Scientist: The target is a JAB domain-containing protein from Janthinobacterium, possibly just one domain of it. The site spans several strands, nearby loops and a helix, and the design is a helical minibinder of 77 residues.

Target sequence: MWQMPSQKIYVLFQASVLETFDVYRQNSRTATEAGGVLLGHVRGEHLEVIQATPPLAGDVRHRMQYERNDPAHQTIADLMWRQSDGETRYLGEWHTHPEDRPSPSRVDMNGWTHRALARQDGRATLAVIVGRVGLYVSLVDGAGETALFLECQSS

Starting binder: SIEAQYERALRERGIRDPRDQARYVARRAKKVIDQLFEAYAAVADSDLSPAEKRTRQAAIQREINAYHSIIQRYRAR

A model of the two together, with the target as the first chain:
Amino acid sequence: MWQMPSQKIYVLFQASVLETFDVYRQNSRTATEAGGVLLGHVRGEHLEVIQATPPLAGDVRHRMQYERNDPAHQTIADLMWRQSDGETRYLGEWHTHPEDRPSPSRVDMNGWTHRALARQDGRATLAVIVGRVGLYVSLVDGAGETALFLECQSS
Amino acid sequence: SIEAQYERALRERGIRDPRDQARYVARRAKKVIDQLFEAYAAVADSDLSPAEKRTRQAAIQREINAYHSIIQRYRAR
Repeated sequence: MWQMPSQKIYVLFQASVLETFDVYRQNSRTATEAGGVLLGHVRGEHLEVIQATPPLAGDVRHRMQYERNDPAHQTIADLMWRQSDGETRYLGEWHTHPEDRPSPSRVDMNGWTHRALARQDGRATLAVIVGRVGLYVSLVDGAGETALFLECQSS
Repeated sequence: SIEAQYERALRERGIRDPRDQARYVARRAKKVIDQLFEAYAAVADSDLSPAEKRTRQAAIQREINAYHSIIQRYRAR
């Protein structure tokens, strides 16, 4: 469970999502970046992430670069939305960094801002970077305003 | 058990189609999960010790996960 301290907004990652992050975490010198979309539920002001799409064959993957190019990420999101009668939806995206405690690059921030601006529902995008040790978890709106989340059980 | 309660409710309502059963269970479980998220926030904002907060929040998270497991079992049928 992750908390935005200023507004007491929480994000829960289901175990399967954390398992996907662990599978692709860049723990070796040669591991490439991975990523995908995050799908789940809006729970009042809170977010529940129930699925992370894995990297797909059409994606660009290098040690320091990930580009989500495979159209199947959107196909998966559309399928989950239809099967759930609109309850399971796109929440945001994730990718890995080869560093222990990641921070977003300018390219990351620009991409997240652009995708948030393009959203038809007007919601901020959940943006996750998976480091070797920790996660960077944030909401990014179409103006580039960022709200950070902290892990609730960090001690 | 929660699953036994949902099976009873489905029988009483005559809901036999598996997709309709999954929709019903998901709608019922959604309401409970929303309440569990609010309970988690209330514990975080309370005067409890850090150790008591961790214990109660872990229990709430386990309960949320249990409801998701039930939803997934009905969707896989």

How do the two meet?

Colleague: Every structure and binding effect discussed here is a computed prediction, not a measurement. On binder helix 2, F37 nestles among target L12, R43, H46 and E48, while Y40, A41 and A44 cover target Y10. Binder R23, D34 and D45 form salt bridges with target D85, R43 and K8, respectively. From helix 3, Q61 meets target L12, and H68 meets target Q14 and E48.

Scientist: Each round edits the best binder so far, the parent sequence. What does Q57→R on helix 3 do?

Colleague: The modelled interaction stays about the same. Glutamine has no lasting contact, and the longer arginine only grazes target Q153, apparently too little to matter. The parent sequence keeps Q57.

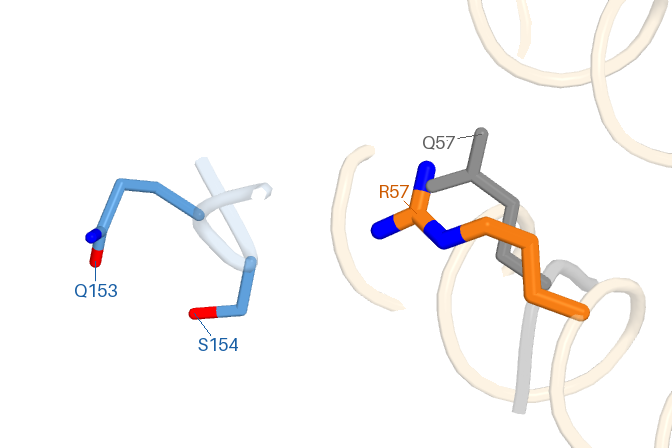
Q57→R is shown with the old side chain in gray, the new one in orange, and target Q153 and S154 in blue. These views use one predicted model apiece and draw its polar contacts as dashes; the text follows the consensus of the predictions, so the two can differ.

Scientist: What about reversing a charge on helix 2 with E38→R?

Colleague: Predicted affinity is essentially unchanged. The glutamate just brushes target H46, and arginine finds no steady partner, so neither charge seems to contribute much. The substitution is not kept.

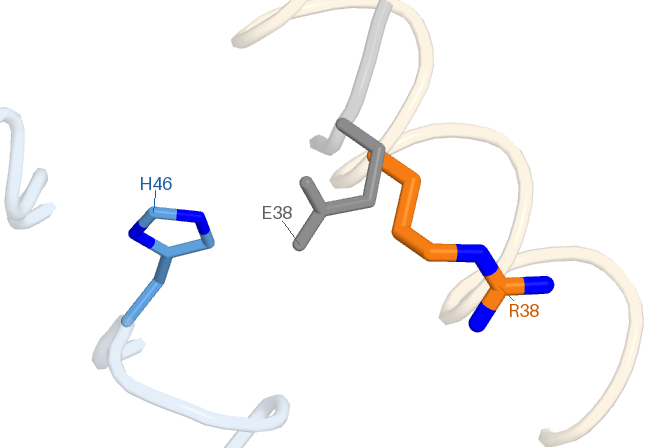
E38→R is shown near target H46.

Scientist: And A44→L, further along that helix?

Colleague: It makes little difference to modelled binding. Alanine rests against target Y10, and leucine reaches target M1 and C152 as well. However, binder Y40 loses its own contact with Y10, so gain and loss may cancel. A44 stays.

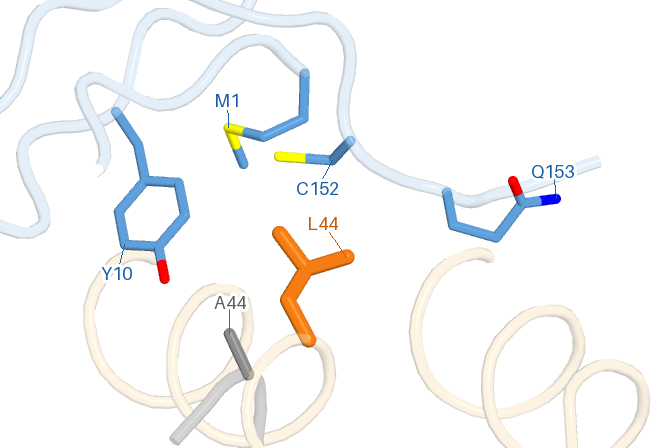
A44→L appears with target M1, Y10, C152 and Q153.

Scientist: How does A26→F/Q61→N fare?

Colleague: The modelled interaction gets much stronger, and this becomes the parent sequence. On helix 2, A26 has no steady contact, whereas phenylalanine lies against target H41 and E87. On helix 3, Q61's packing against target L12 gives way to faint contacts from N61 to target M1 and L12. Binder H68 also trades target E48, hydrogen bond included, for I50. An aromatic ring covering unused surface is a plausible cause, but neither substitution is tested alone.

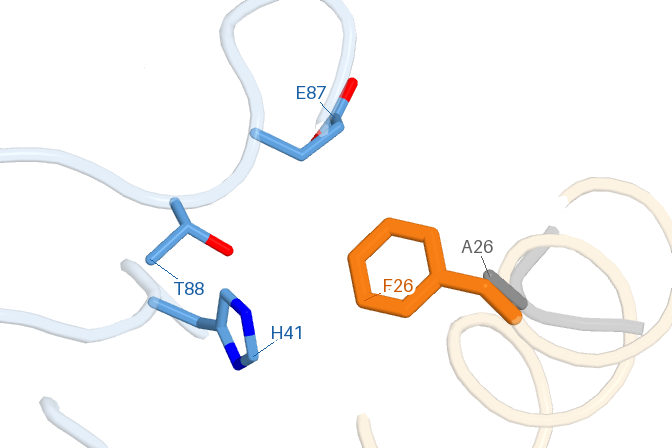
A26→F is shown beside target H41, E87 and T88.

Scientist: What happens with Q5→N/A44→D?

Colleague: That pair is expected to reduce affinity sharply and is dropped. In the parent sequence, Q5 on helix 1 has no stable target contact, and A44 lightly touches target Y10. The variant cannot be placed reliably, so its contacts are unknown. Crowding a carboxylate against an aromatic ring could be costly, though that is conjecture.

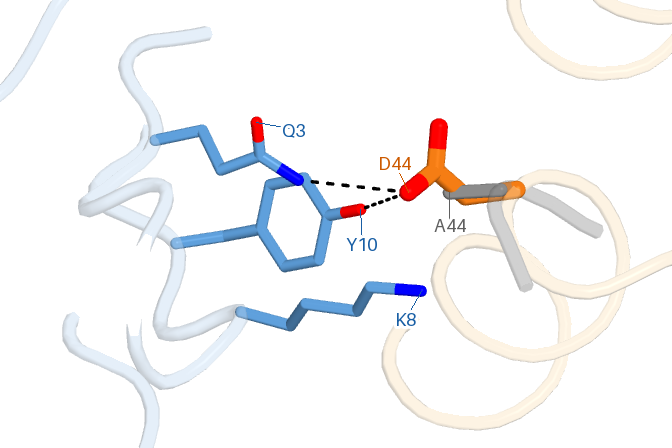
A44→D is drawn with target Q3, K8 and Y10.

Scientist: What about N61→K/I71→E/R73→E, all on helix 3?

Colleague: Together they are expected to enhance affinity, and all three carry forward. I71 has no regular partner, but E71 forms a salt bridge with target R43 and both touches and hydrogen-bonds to target H41, despite the nearby negative charge of target E48. K61 restores packing against target L12, presumably through its long hydrocarbon stem. Position 73 has no steady contact either way. Elsewhere, binder F26 gains target S84, and binder K30 gains a salt bridge to target E87. The credit cannot be divided among the substitutions.

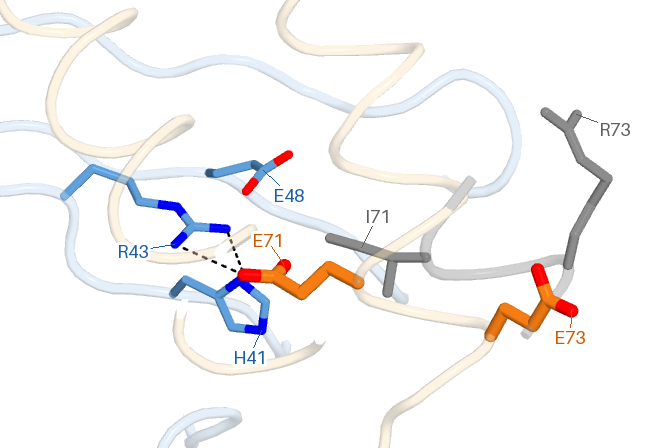
I71→E/R73→E is shown with target H41, R43 and E48.

Scientist: How does N65→Y on the same helix compare?

Colleague: The modelled interaction gets weaker, so N65 stays. Asparagine hydrogen-bonds to target Q14, while tyrosine merely leans against it. Binder R27 also loses its salt bridge to target D85, and binder F26 and E71 lose packing against target S84 and H41, respectively. The bulky ring may both sacrifice a polar contact and nudge the binder out of place.

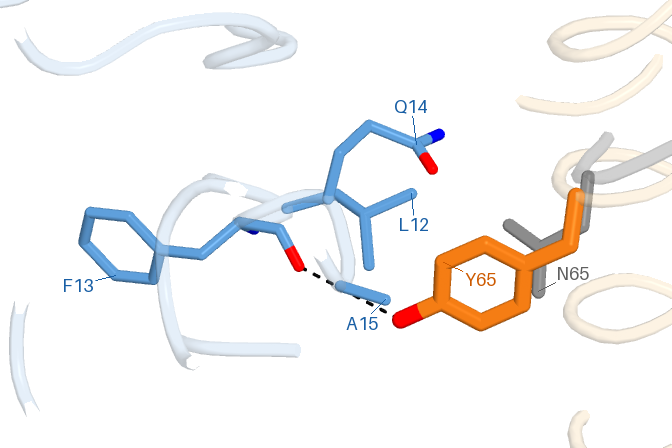
N65→Y appears beside target L12, F13, Q14 and A15.

Scientist: What comes of K30→E/E38→R/R54→E?

Colleague: Predicted affinity falls steeply, and the set is discarded. On helix 2, K30 pairs with target E87, whereas E30 pairs with target R43, and binder E71 loses its hold on target H41. Position 38 goes from glancing contacts to none that persist, and position 54 on helix 3 skims target S154 and S155 either way. Since E38→R alone is neutral in an earlier round, suspicion falls mainly on placing an acid beside target E87, although this round does not isolate it.

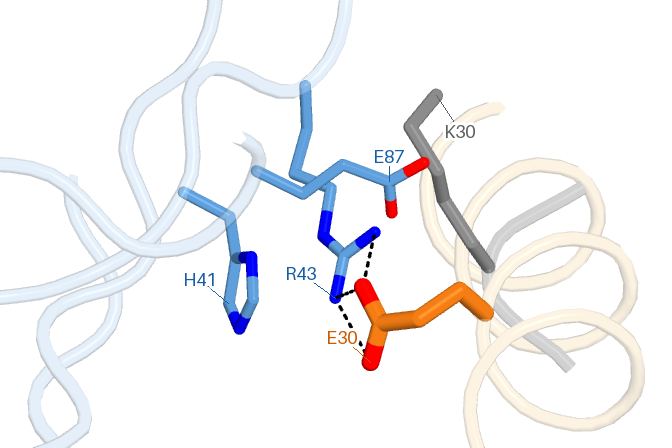
K30→E is shown with target H41, R43 and E87.

Scientist: And E71→I/A76→L, toward the end of helix 3?

Colleague: The modelled interaction gets far weaker, and neither is kept. Isoleucine cannot reproduce E71's polar bonds to target H41 and R43, and leucine adds bulk where A76 meets target Q83. Either could hurt, but there is no dependable bound arrangement to inspect. Earlier designs do dock with I71, so that residue alone is an incomplete explanation.

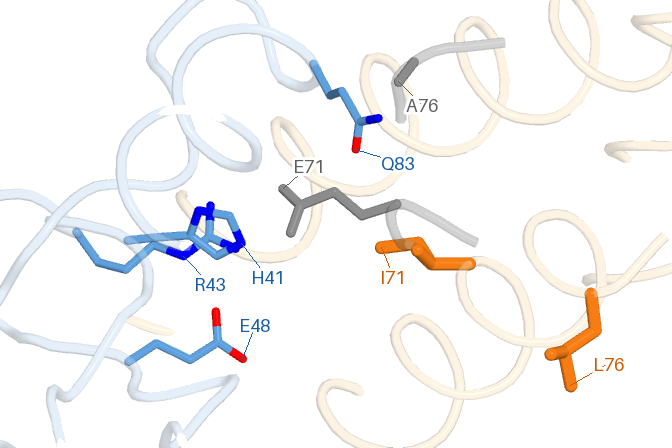
E71→I/A76→L is drawn with target H41, R43, E48 and Q83.

Scientist: What does removing a charge with E38→Q do?

Colleague: Expected affinity holds about level, and the parent sequence stands. E38 grazes target R43 through H46, while glutamine makes no lasting contact. Binder E71 loses its packing against target H41 at no evident cost. As with arginine, position 38 looks tolerant.

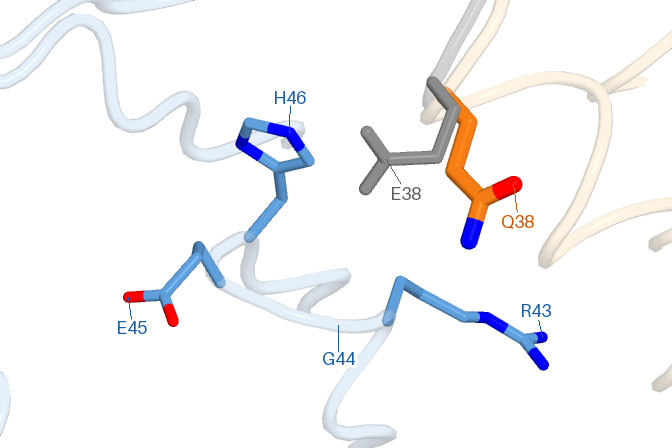
E38→Q appears near target R43, G44, E45 and H46.

Scientist: What about H68→S on helix 3?

Colleague: It is expected to reduce affinity, so H68 remains. Histidine sits against target Q14 and I50. Serine instead touches and hydrogen-bonds to target R43, with the binder in a different orientation. The ring may help seat the helix in a way that a small hydroxyl side chain cannot.

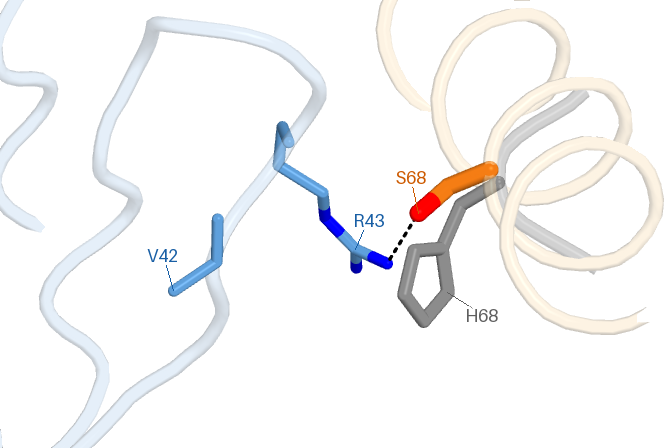
H68→S is shown with target V42 and R43, with the old binder laid onto the new pose.

Scientist: How does Y40→F on helix 2 turn out?

Colleague: The modelled interaction gets stronger, and F40 joins the parent sequence. Both rings contact target M1 and Y10. Binder D34 gains packing against target R43, while binder E71 loses target H41 but also moves clear of the like charge on target E48. Dropping the hydroxyl may suit a fairly hydrophobic patch, though the local contacts do not explain the gain.

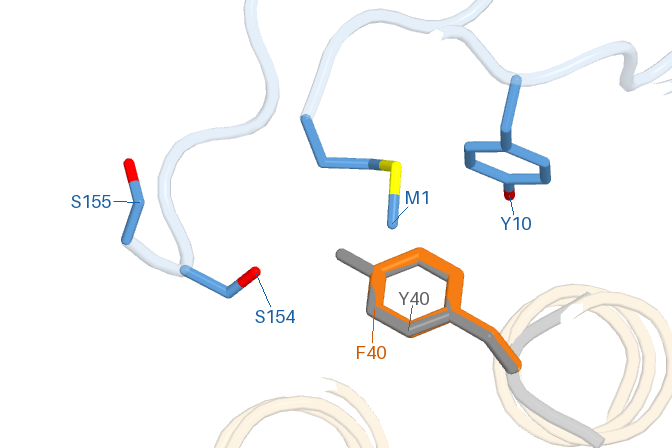
Y40→F is shown beside target M1, Y10, S154 and S155.

Scientist: What is the result of K30→R/Q72→L?

Colleague: A large drop in predicted affinity rules the pair out. R30 keeps lysine's salt bridge to target E87 and remains near the positive target R43, while a backbone hydrogen bond shifts from target V42 to R43. On helix 3, L72 loses glutamine's slight contact with target I50. Binder N65 loses its hydrogen bond to target Q14, and binder R75 its contact with target M80. These indirect losses may matter, but neither substitution can be singled out.

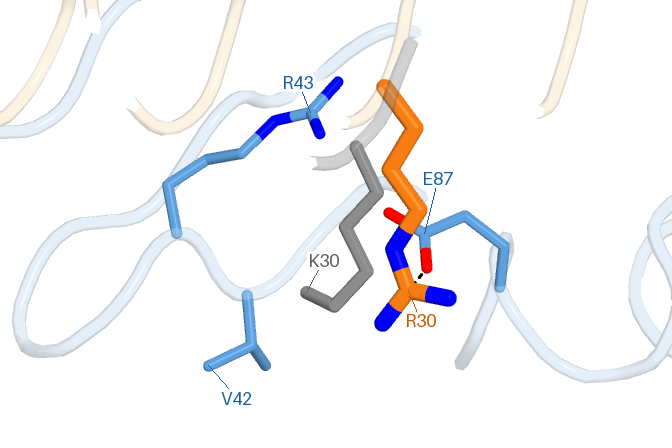
K30→R appears with target V42, R43 and E87.

Scientist: And D45→P/R54→H/E71→F?

Colleague: Modelled binding weakens, and none is carried forward. Two salt bridges disappear, from binder D45 to target K8 and from binder E71 to target R43. P45 has no steady partner and may disturb helix 2, while F71 only brushes target H41. Binder R75 also loses target M80. H54 gains packing against target S154, where R54 has no firm contact, but apparently that does not compensate.

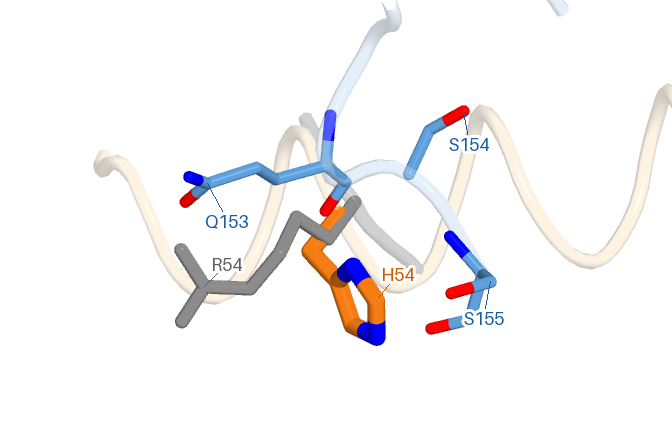
R54→H is drawn beside target Q153, S154 and S155.

Scientist: What happens with F37→Y/A41→V on helix 2?

Colleague: The pair is expected to reduce affinity greatly, so the parent sequence is retained. F37 fits among target L12, R43, H46 and E48, and A41 lies against target Y10. Both substitutions enlarge residues already in contact, so crowding is plausible. Without a trustworthy placement for the variant, contacts cannot confirm that.

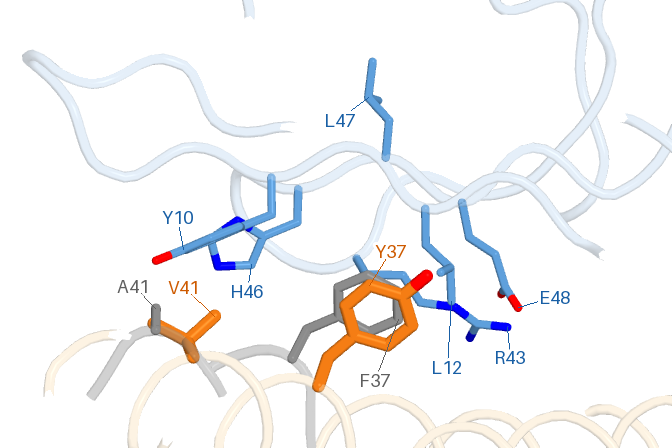
F37→Y/A41→V is shown with target Y10, L12, R43, H46 and E48.

Scientist: What about R75→L on helix 3?

Colleague: This substitution is expected to enhance affinity and is adopted. Arginine contacts target M80 and hydrogen-bonds to target T88, whereas leucine settles against Q83 on the target helix. Leucine favors helices and is cheaper to remove from water than a charged group, which might outweigh the lost hydrogen bond.

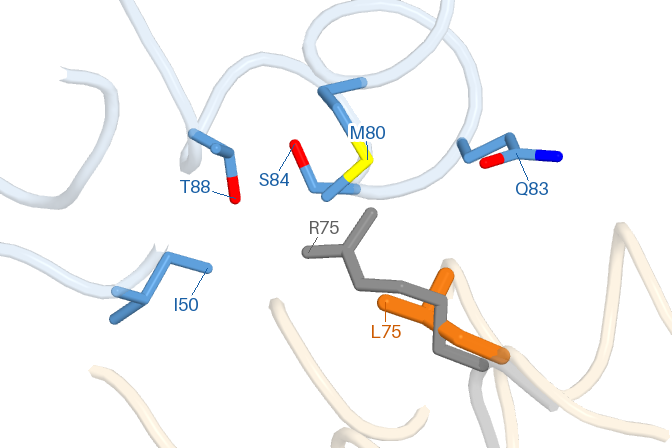
R75→L appears with target I50, M80, Q83, S84 and T88.

Scientist: How does Q72→M compare?

Colleague: The modelled interaction is about as strong as before. Both side chains only skim target I50. Binder L75 picks up target M80 without a clear benefit, so Q72 stays.

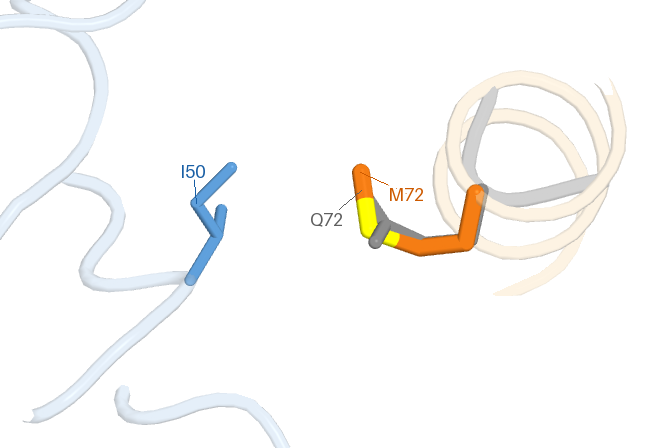
Q72→M is shown near target I50.

Scientist: Which design comes out best overall?

Colleague: The one carrying A26→F/Y40→F/Q61→K/I71→E/R73→E/R75→L, with position 61 reaching lysine by way of asparagine. Its modelled interaction is much stronger than the starting binder's, and its interface is predicted with confidence.

Final binder: SIEAQYERALRERGIRDPRDQARYVFRRAKKVIDQLFEAFAAVADSDLSPAEKRTRQAAIKREINAYHSIEQEYLAR

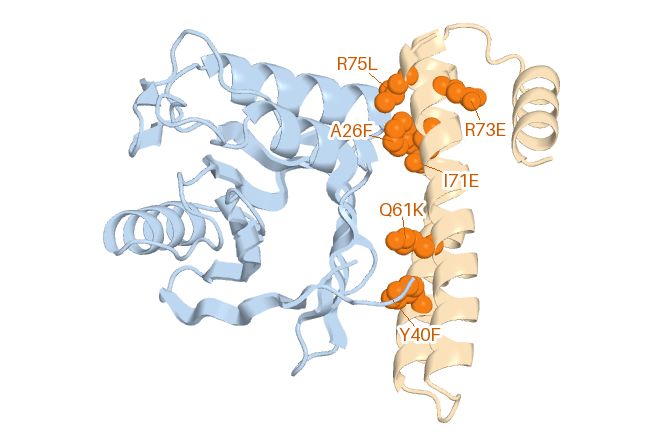
The whole final complex is shown with the target in pale blue, the binder in pale orange, and side chains that differ from the start as orange spheres.

Scientist: So what does this target want from a binder?

Colleague: The predictions favor a helix 2 face built around phenylalanines: F26 against target H41, S84 and E87, F37 among target L12, R43, H46 and E48, and F40 against target M1 and Y10, with a small A41 alongside. Complementary charges surround them. Binder R27 and K30 pair with target D85 and E87, while binder D34 and D45 pair with target R43 and K8.

On helix 3, they favor a long side chain such as K61 over target L12, a compact hydrogen-bonding N65 at target Q14, the H68 ring against target Q14 and I50, and a hydrophobic L75 at target Q83. E71 belongs to a favorable set, though its contacts do not persist in the final interface. Only F40 and L75 show their benefit as single substitutions.

The single changes at binder positions 38, 57 and 72 make little predicted difference. The predictions disfavor tyrosine at 65 and serine at 68. With less certainty about individual causes, they also argue against combinations that put an acid at 30 or 44, enlarge 37 and 41, replace E71 with a hydrophobic residue, or pair arginine at 30 with leucine at 72.